Designing a minibinder against an Fe-S metabolism associated domain-containing protein

The target is the Fe-S metabolism associated domain-containing protein from Alteromonadaceae.

Target sequence: MTTSNTPLADQLTNTRGWDNLLRQLMLAGKALEPLPAEQRSEETEVKGCQSRVWLRVSVVDNQLVMQAWSDSKILRGVLAVIQEKVRQLTKPALSEFDFSSWFEAVQLQRYLSQSRANGINEVIKQLRVQSEQPG

Starting binder sequence: WVERIQAIAEDFLDIIEDDEDMDDKEFKKAFKKATKKVYKVLKKAVKQDKDDIFDGDDDDMKELLKLLANLDFDDDDAMEDFMEQVFKVYL

Structure prediction before any mutation:
Amino acid sequence: MTTSNTPLADQLTNTRGWDNLLRQLMLAGKALEPLPAEQRSEETEVKGCQSRVWLRVSVVDNQLVMQAWSDSKILRGVLAVIQEKVRQLTKPALSEFDFSSWFEAVQLQRYLSQSRANGINEVIKQLRVQSEQPG
Amino acid sequence: WVERIQAIAEDFLDIIEDDEDMDDKEFKKAFKKATKKVYKVLKKAVKQDKDDIFDGDDDDMKELLKLLANLDFDDDDAMEDFMEQVFKVYL
């Protein structure tokens, strides 16, 4: 059930040209289900990100629910694409999913400076950690 | 001048974010305008401080300067490569 329910990722995969990709990434960020501002605290902040990122993951009725935010508009686009994919993954699938190859396939690597890539790796670690917690 | 480049880039991102209904022609025009603004700032910086820019061992900066020297506003690929490098170096 993971075939074509990722319209944001599909759009990026099919886009040609760096400027057009940036546009689609920015528009994707508007679809991000945000972590509410009152929940953006040191507890929810992902460490190691140059731009600030906040994340909460919970499991409701055996489905992963991800909320996130960032001060960076580009990172919000990246988070929206990740969020969309996470909605399709079970907990075992999330633990095995190769995000690195996925980012290349959807062309997100072009927008990940070293500092952004390190931050996104921390986001992925936290996704897995929080998804494995009971509750 | 670095702060000015960053501000130009952020203003462009704001335009994209604020106008979801922008058609492709308007988008390309806004992209070209942002490219020209960054070009002017960077060209002026190169003229005024050649030795600082030239003394860098930063391969990303060297690539940016090559793309700057070959920039052609009638060549979409050139503008895209230039601005991609600008975002890599400054954002």

Every structure and every effect described here is computed by a structure prediction model that judges the interface, and no experiment has confirmed any of them.

1. Q: The starting design is the first parent. What happens when it takes D14E + I16W + E20A + F27R, with D14 and I16 in helix 1, E20 in the loop after it and F27 in helix 2?

A: The modelled interface deteriorates sharply, and the parent stays as it is. In the parent, D14 forms a salt bridge with the target's K73, I16 rests against R23 and M26, E20 pairs with K30 while covering L27, and F27 lies over D19 and R23. The model finds no reliable placement for the new design, so its contacts cannot be read. One possible reason is size: tryptophan is much larger than isoleucine and may crowd the surface around R23 and M26. The four mutations came together, so none can be blamed alone.

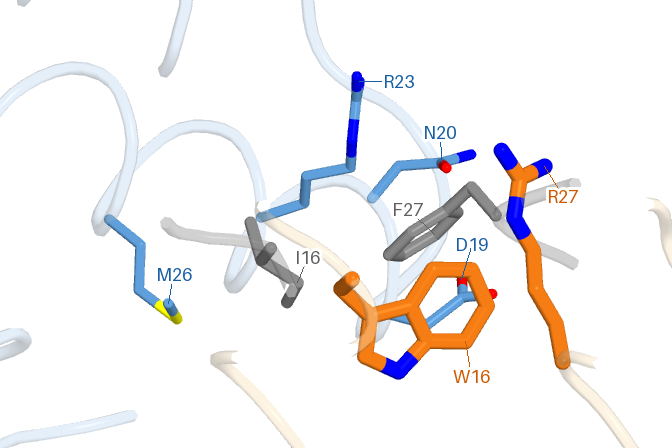
Close-up of I16W and F27R, with the old side chains in gray, the new ones in orange and the target's D19, N20, R23 and M26 in blue. Only one of the repeated predictions is pictured each time, with dashes for its possible hydrogen bonds; the discussion ignores those that don't recur across predictions.

2. Q: What does F12H + E20Y + M22D + F31Y do to the same parent, changing helix 1, the loop after it and helix 2?

A: The combination is strongly disfavored by the calculation, and it is not carried forward. Before the change, F12 makes only marginal contact with the target's L22, E20 pairs with K30, and F31 lies against W18 and D19. M22 hydrogen-bonds to R23 through its own backbone, so its side chain is not what makes that bond. The new design has no dependable docked position to compare. Histidine is more polar than phenylalanine, which may suit the greasy L22 poorly, but the effect cannot be divided among the four mutations.

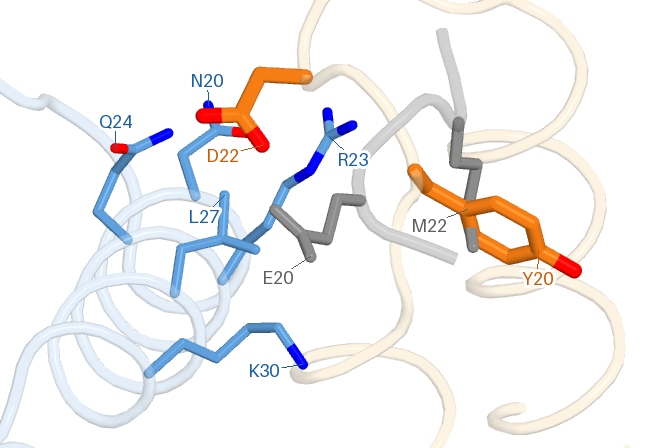
Close-up of E20Y and M22D, with the variant laid onto the earlier design's pose and the target's N20, R23, Q24, L27 and K30 shown.

3. Q: How does the parent respond to V2T + D23S, one near the start of helix 1 and the other in the loop before helix 2?

A: The predicted effect is positive, and this design becomes the new parent. The contacts do not explain why. Residue 2 has no lasting contact with the target as valine or as threonine. Residue 23 of the binder only grazes the target's R23, both as aspartate and as serine. The pair was tested together, so the gain belongs to the pair, and its cause remains open.

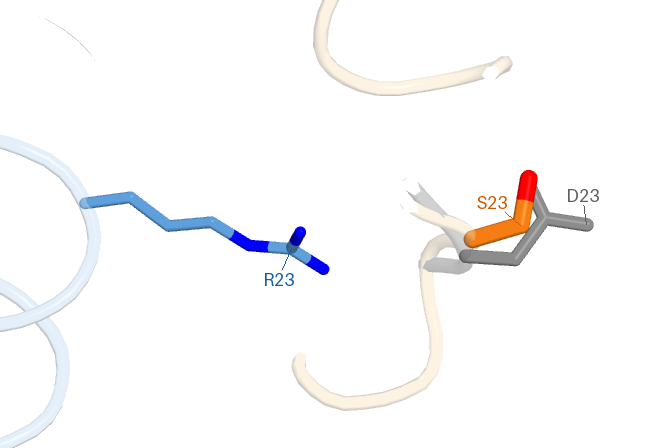
Close-up of D23S beside the target's R23.

4. Q: What if E10L + F27W + F31M + E80M are introduced, touching helix 1, helix 2 and helix 5?

A: The modelled interface becomes far worse, so the parent is kept. There, E10 forms a salt bridge with the target's K73, F27 covers D19 and R23, and F31 covers W18 and D19. E80 bonds to the backbone of W18, yet its negative charge also lies close to that of D19. No trustworthy arrangement emerges for the new design. Leucine has no charge to offer K73, which may be part of the loss, though three other mutations accompany it.

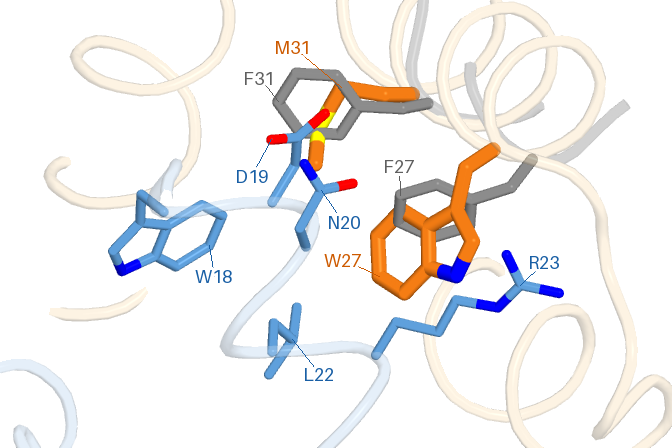
Close-up of F27W and F31M, with the variant laid onto the earlier design's pose and the target's W18, D19, N20, L22 and R23 shown.

5. Q: What is the effect of L13M + E17L + K43R + E80N, two in helix 1, one in helix 2 and one in helix 5?

A: This set is favored by the calculation, and it becomes the new parent. M13 keeps the contacts of L13 with the target's M26 and I74, leaves L22 and reaches K73. L17 gives up E17's salt bridge with R76 but gains contact with M26, while its backbone still bonds to K30. N80 keeps the hydrogen bond to the backbone of W18 and adds bonds to D19. Residue 43 touches nothing steadily, before or after. Replacing E80 removes a negative charge from beside the negative D19, which probably helps, but the four mutations were never separated.

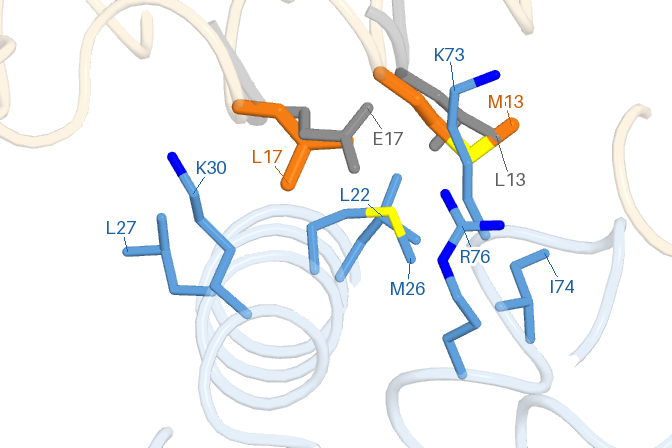
Close-up of L13M and E17L, with the target's L22, M26, L27, K30, K73, I74 and R76.

6. Q: Can the parent accept F12Y + E84D, the first in helix 1 and the second in helix 5?

A: The predicted effect is strongly negative, and the parent is unchanged. In it, F12 rests on the target's L22, while E84 lies against W18 and forms a salt bridge with R110. The model gives no dependable pose for the double mutant. Aspartate keeps the negative charge but is shorter than glutamate, so it may fail to reach R110. Whether that matters more than the hydroxyl added at position 12 is unknown.

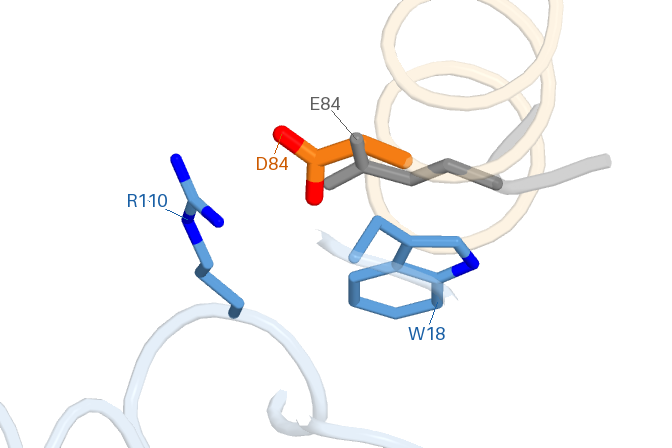
Close-up of E84D, with the target's W18 and R110.

7. Q: What follows from E10V + L17Y + E20D + E84H, with two mutations in helix 1, one in the next loop and one in helix 5?

A: The modelled interface deteriorates, and the design is set aside. V10 has no steady contact, so the salt bridge from E10 to the target's K73 is gone. D20 only brushes K30, where E20 had paired with it. H84 still touches W18 and now bonds to the backbone of R110, but the salt bridge there is lost. Y17 keeps all of L17's contacts. Lost charge pairing is a likely contributor, since valine cannot pair with K73, although the mutations are not separated.

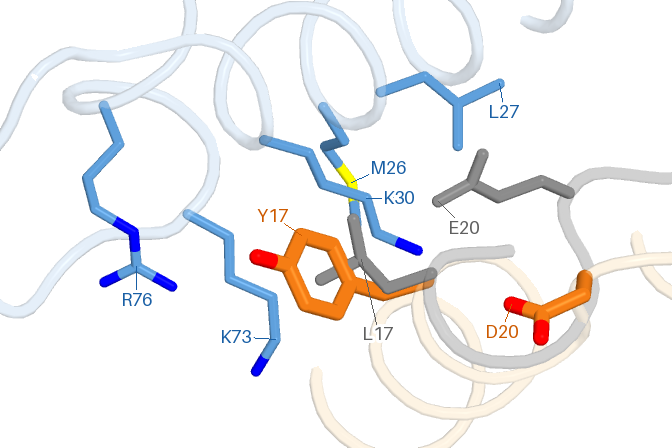
Close-up of L17Y and E20D, with the target's M26, L27, K30, K73 and R76.

8. Q: What does the single mutation D24R, in helix 2, do to the parent?

A: The calculation disfavors it heavily, and the parent holds. D24 forms a salt bridge with the target's R23. R24 loses that bridge and hydrogen-bonds to N20 instead. Elsewhere, I16 loses its contact with L27, and N80 its bond to the backbone of W18. The likely reason is charge: an arginine now sits where an aspartate had balanced the positive R23. Since nothing else was changed, the effect belongs to this mutation.

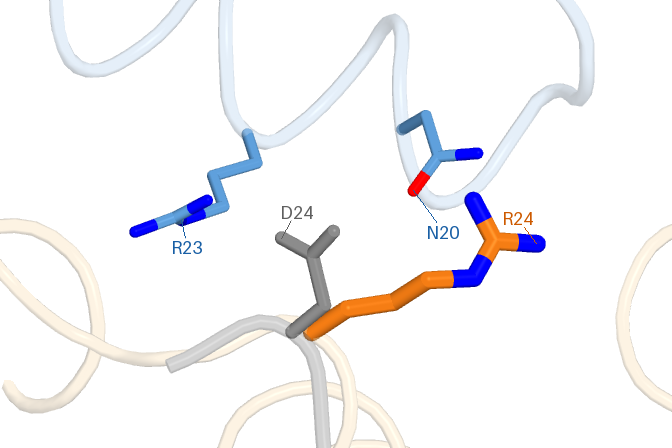
Close-up of D24R, with the target's N20 and R23.

9. Q: How does the parent fare with L17R + F87I, in helix 1 and helix 5?

A: Badly: the modelled interface deteriorates by a wide margin, and the parent remains. L17 lies against the target's M26, K30 and K73, and F87 covers W18, L22 and I74. With both replaced, no reliable pose is found. Arginine would bring a positive charge toward K30 and K73, which are already positive, and repulsion is a reasonable suspicion. The loss of the aromatic ring at position 87 may matter too, and this design cannot tell the two apart.

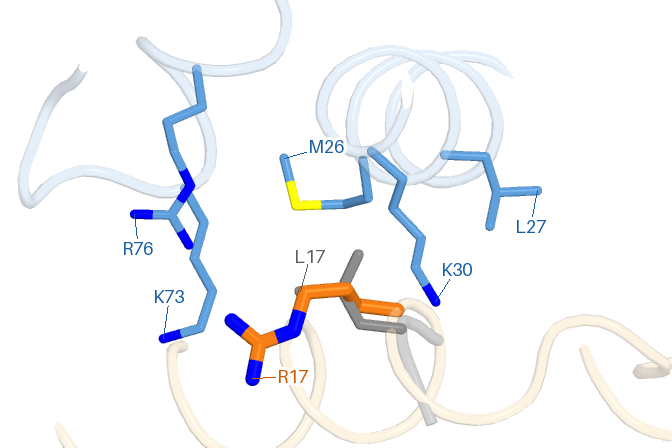
Close-up of L17R, with the variant laid onto the earlier design's pose and the target's M26, L27, K30, K73 and R76 shown.

10. Q: What about M13V + E84M, again pairing helix 1 with helix 5?

A: The predicted effect is negative and large, so nothing is carried forward. V13 keeps contact with the target's M26 and K73 but loses I74. M84 stays on W18 and reaches Y111, yet the salt bridge between E84 and R110 disappears. N80 also loses its contact with W18 and its bonds to the backbones of W18 and D19, while K88 gains a contact with S113. Methionine has no charge to pair with R110, which may account for part of the drop; the share due to M13V is unknown.

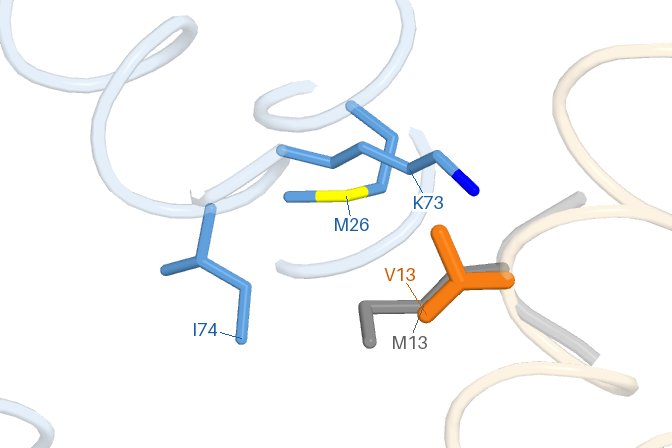
Close-up of M13V, with the target's M26, K73 and I74.

11. Q: What happens with L17F + F31L, which moves an aromatic ring onto helix 1 and takes one off helix 2?

A: The modelled interface is worse, and the parent stays. F17 keeps its backbone bond to the target's K30 and its contact with K73 but loses M26. L31 still touches D19 but no longer W18. Further losses appear at E10, whose salt bridge with K73 is gone, and at F12 and M13. Leucine lacks the aromatic ring that F31 lays against W18, which may be one cause, but both mutations could contribute.

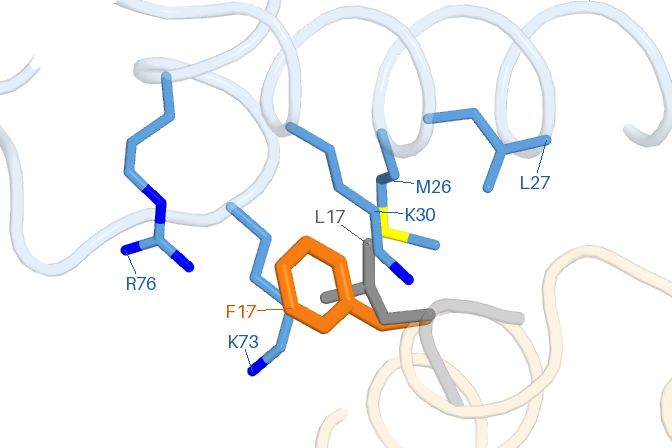
Close-up of L17F, with the target's M26, L27, K30, K73 and R76.

12. Q: Does the parent tolerate L17I + M22S + F27M + E84T, spread over helix 1, the following loop, helix 2 and helix 5?

A: It does not: the calculation strongly disfavors the set, and the parent is retained. The residues replaced are L17, resting on the target's M26, K30 and K73; M22, bonded to R23 through its backbone; F27, over D19 and R23; and E84, paired with R110. The new design has no pose solid enough to read. Threonine cannot supply the charge that E84 offers R110, a plausible part of the loss, but four mutations share the result.

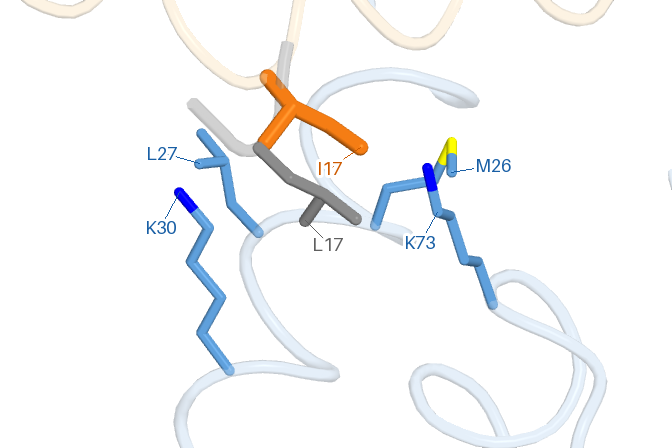
Close-up of L17I, with the target's M26, L27, K30 and K73.

13. Q: What does E20P alone do, in the loop between helix 1 and helix 2?

A: The modelled interface improves, and this design becomes the new parent. That is surprising from the contacts. E20 forms a salt bridge with the target's K30 and covers L27, whereas P20 only skims R23 and L27. The contacts therefore do not explain the gain. What the result does show, because the mutation stands alone, is that this salt bridge is dispensable in the model.

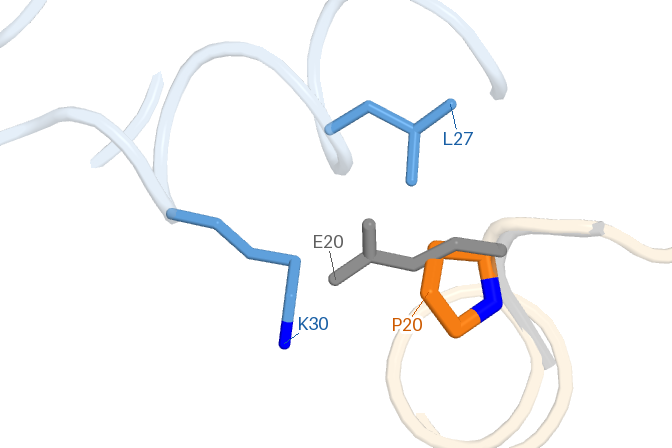
Close-up of E20P, with the target's L27 and K30.

14. Q: And A34T, a single mutation in helix 2?

A: The predicted effect is essentially nil, and the parent is kept. Neither A34 nor T34 has a steady contact with the target. A small polar side chain in place of a small nonpolar one, away from the interface, would be expected to change little.

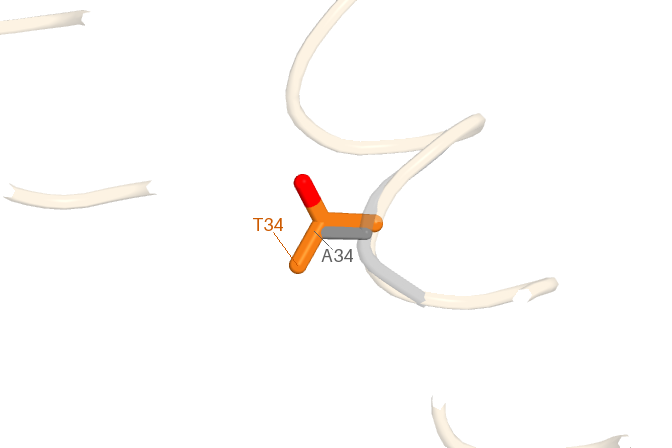
Close-up of A34T, where no target residue is close enough to be drawn.

15. Q: What is the result of F31Y + K50P, one in helix 2 and the other in a loop?

A: The calculation neither favors nor disfavors the pair, and the parent stays in place. Y31 covers the target's W18 and D19 just as F31 does, and residue 50 has no steady contact either way. N80 loses its bonds to the backbones of W18 and D19, without a visible net cost. Tyrosine keeps the aromatic ring, which probably explains why the contact at position 31 survives.

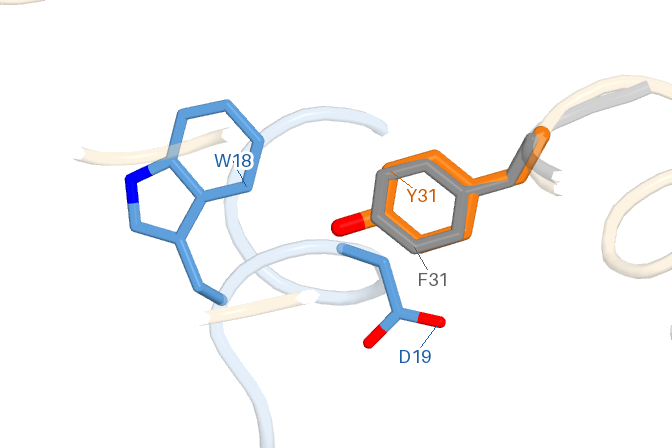
Close-up of F31Y, with the target's W18 and D19.

16. Q: What does D24Q + E84L do, removing a negative charge from helix 2 and another from helix 5?

A: The predicted effect is negative, and the design is not adopted. Q24 hydrogen-bonds to the target's N20 but loses the salt bridge with R23. L84 stays on W18 and touches Y111 but gives up the salt bridge with R110. I16 also loses L27, and N80 its bond to the backbone of W18. Neither new side chain carries a charge to pair with an arginine, the likeliest reason, though the two losses cannot be weighed separately.

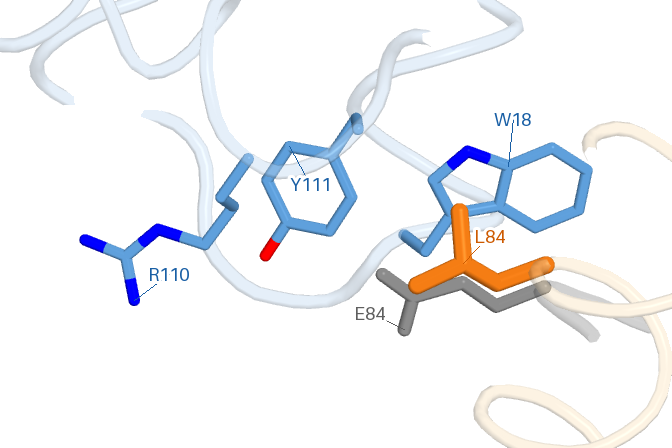
Close-up of E84L, with the target's W18, R110 and Y111.

The best design overall is the parent that came out of E20P. It carries V2T, L13M, E17L, E20P, D23S, K43R and E80N, and its modelled interface is far better than that of the starting design.

Final binder sequence: WTERIQAIAEDFMDIILDDPDMSDKEFKKAFKKATKKVYKVLRKAVKQDKDDIFDGDDDDMKELLKLLANLDFDDDDAMNDFMEQVFKVYL

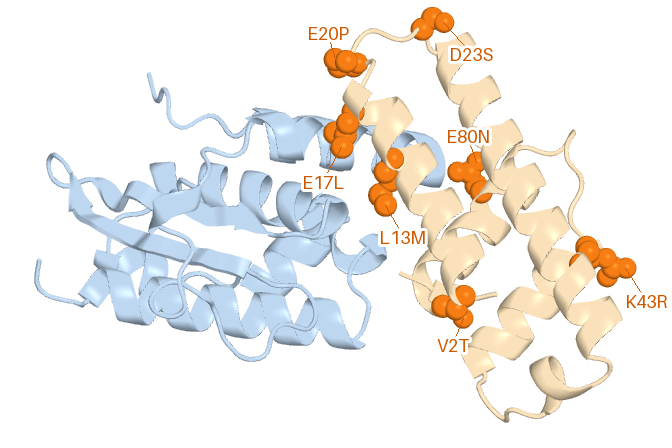
The whole final complex, with the target in pale blue, the binder in pale orange and the side chains that differ from the start as orange spheres.

What does this target want from a binder? The predictions favor negative side chains facing its positive residues. D24 opposite R23 is the clearest case, since D24R alone is heavily disfavored. E84 opposite R110 and E10 opposite K73 look similar: every replacement tried there did poorly, though always alongside other mutations. Not every such pair is needed, as E20P shows.

Between these charges, helix 1 offers nonpolar side chains. Leucine at 17 is part of a favored set, and tyrosine, phenylalanine, isoleucine and arginine there all appear in disfavored ones. Methionine at 13 and isoleucine at 16 also fit the modelled surface around M26. An aromatic residue at 31 suits W18, with phenylalanine and tyrosine looking interchangeable in the current parent. Keeping F12, F27 and F87 seems prudent, although their replacements were never tested alone. At position 80, near D19, asparagine is a better prospect than glutamate, with the caution that it arrived with three other mutations.

What to avoid, then, is a positive charge beside R23 and probably one near K30 and K73, the loss of the acids at 10, 24 and 84, and the loss of the ring over W18.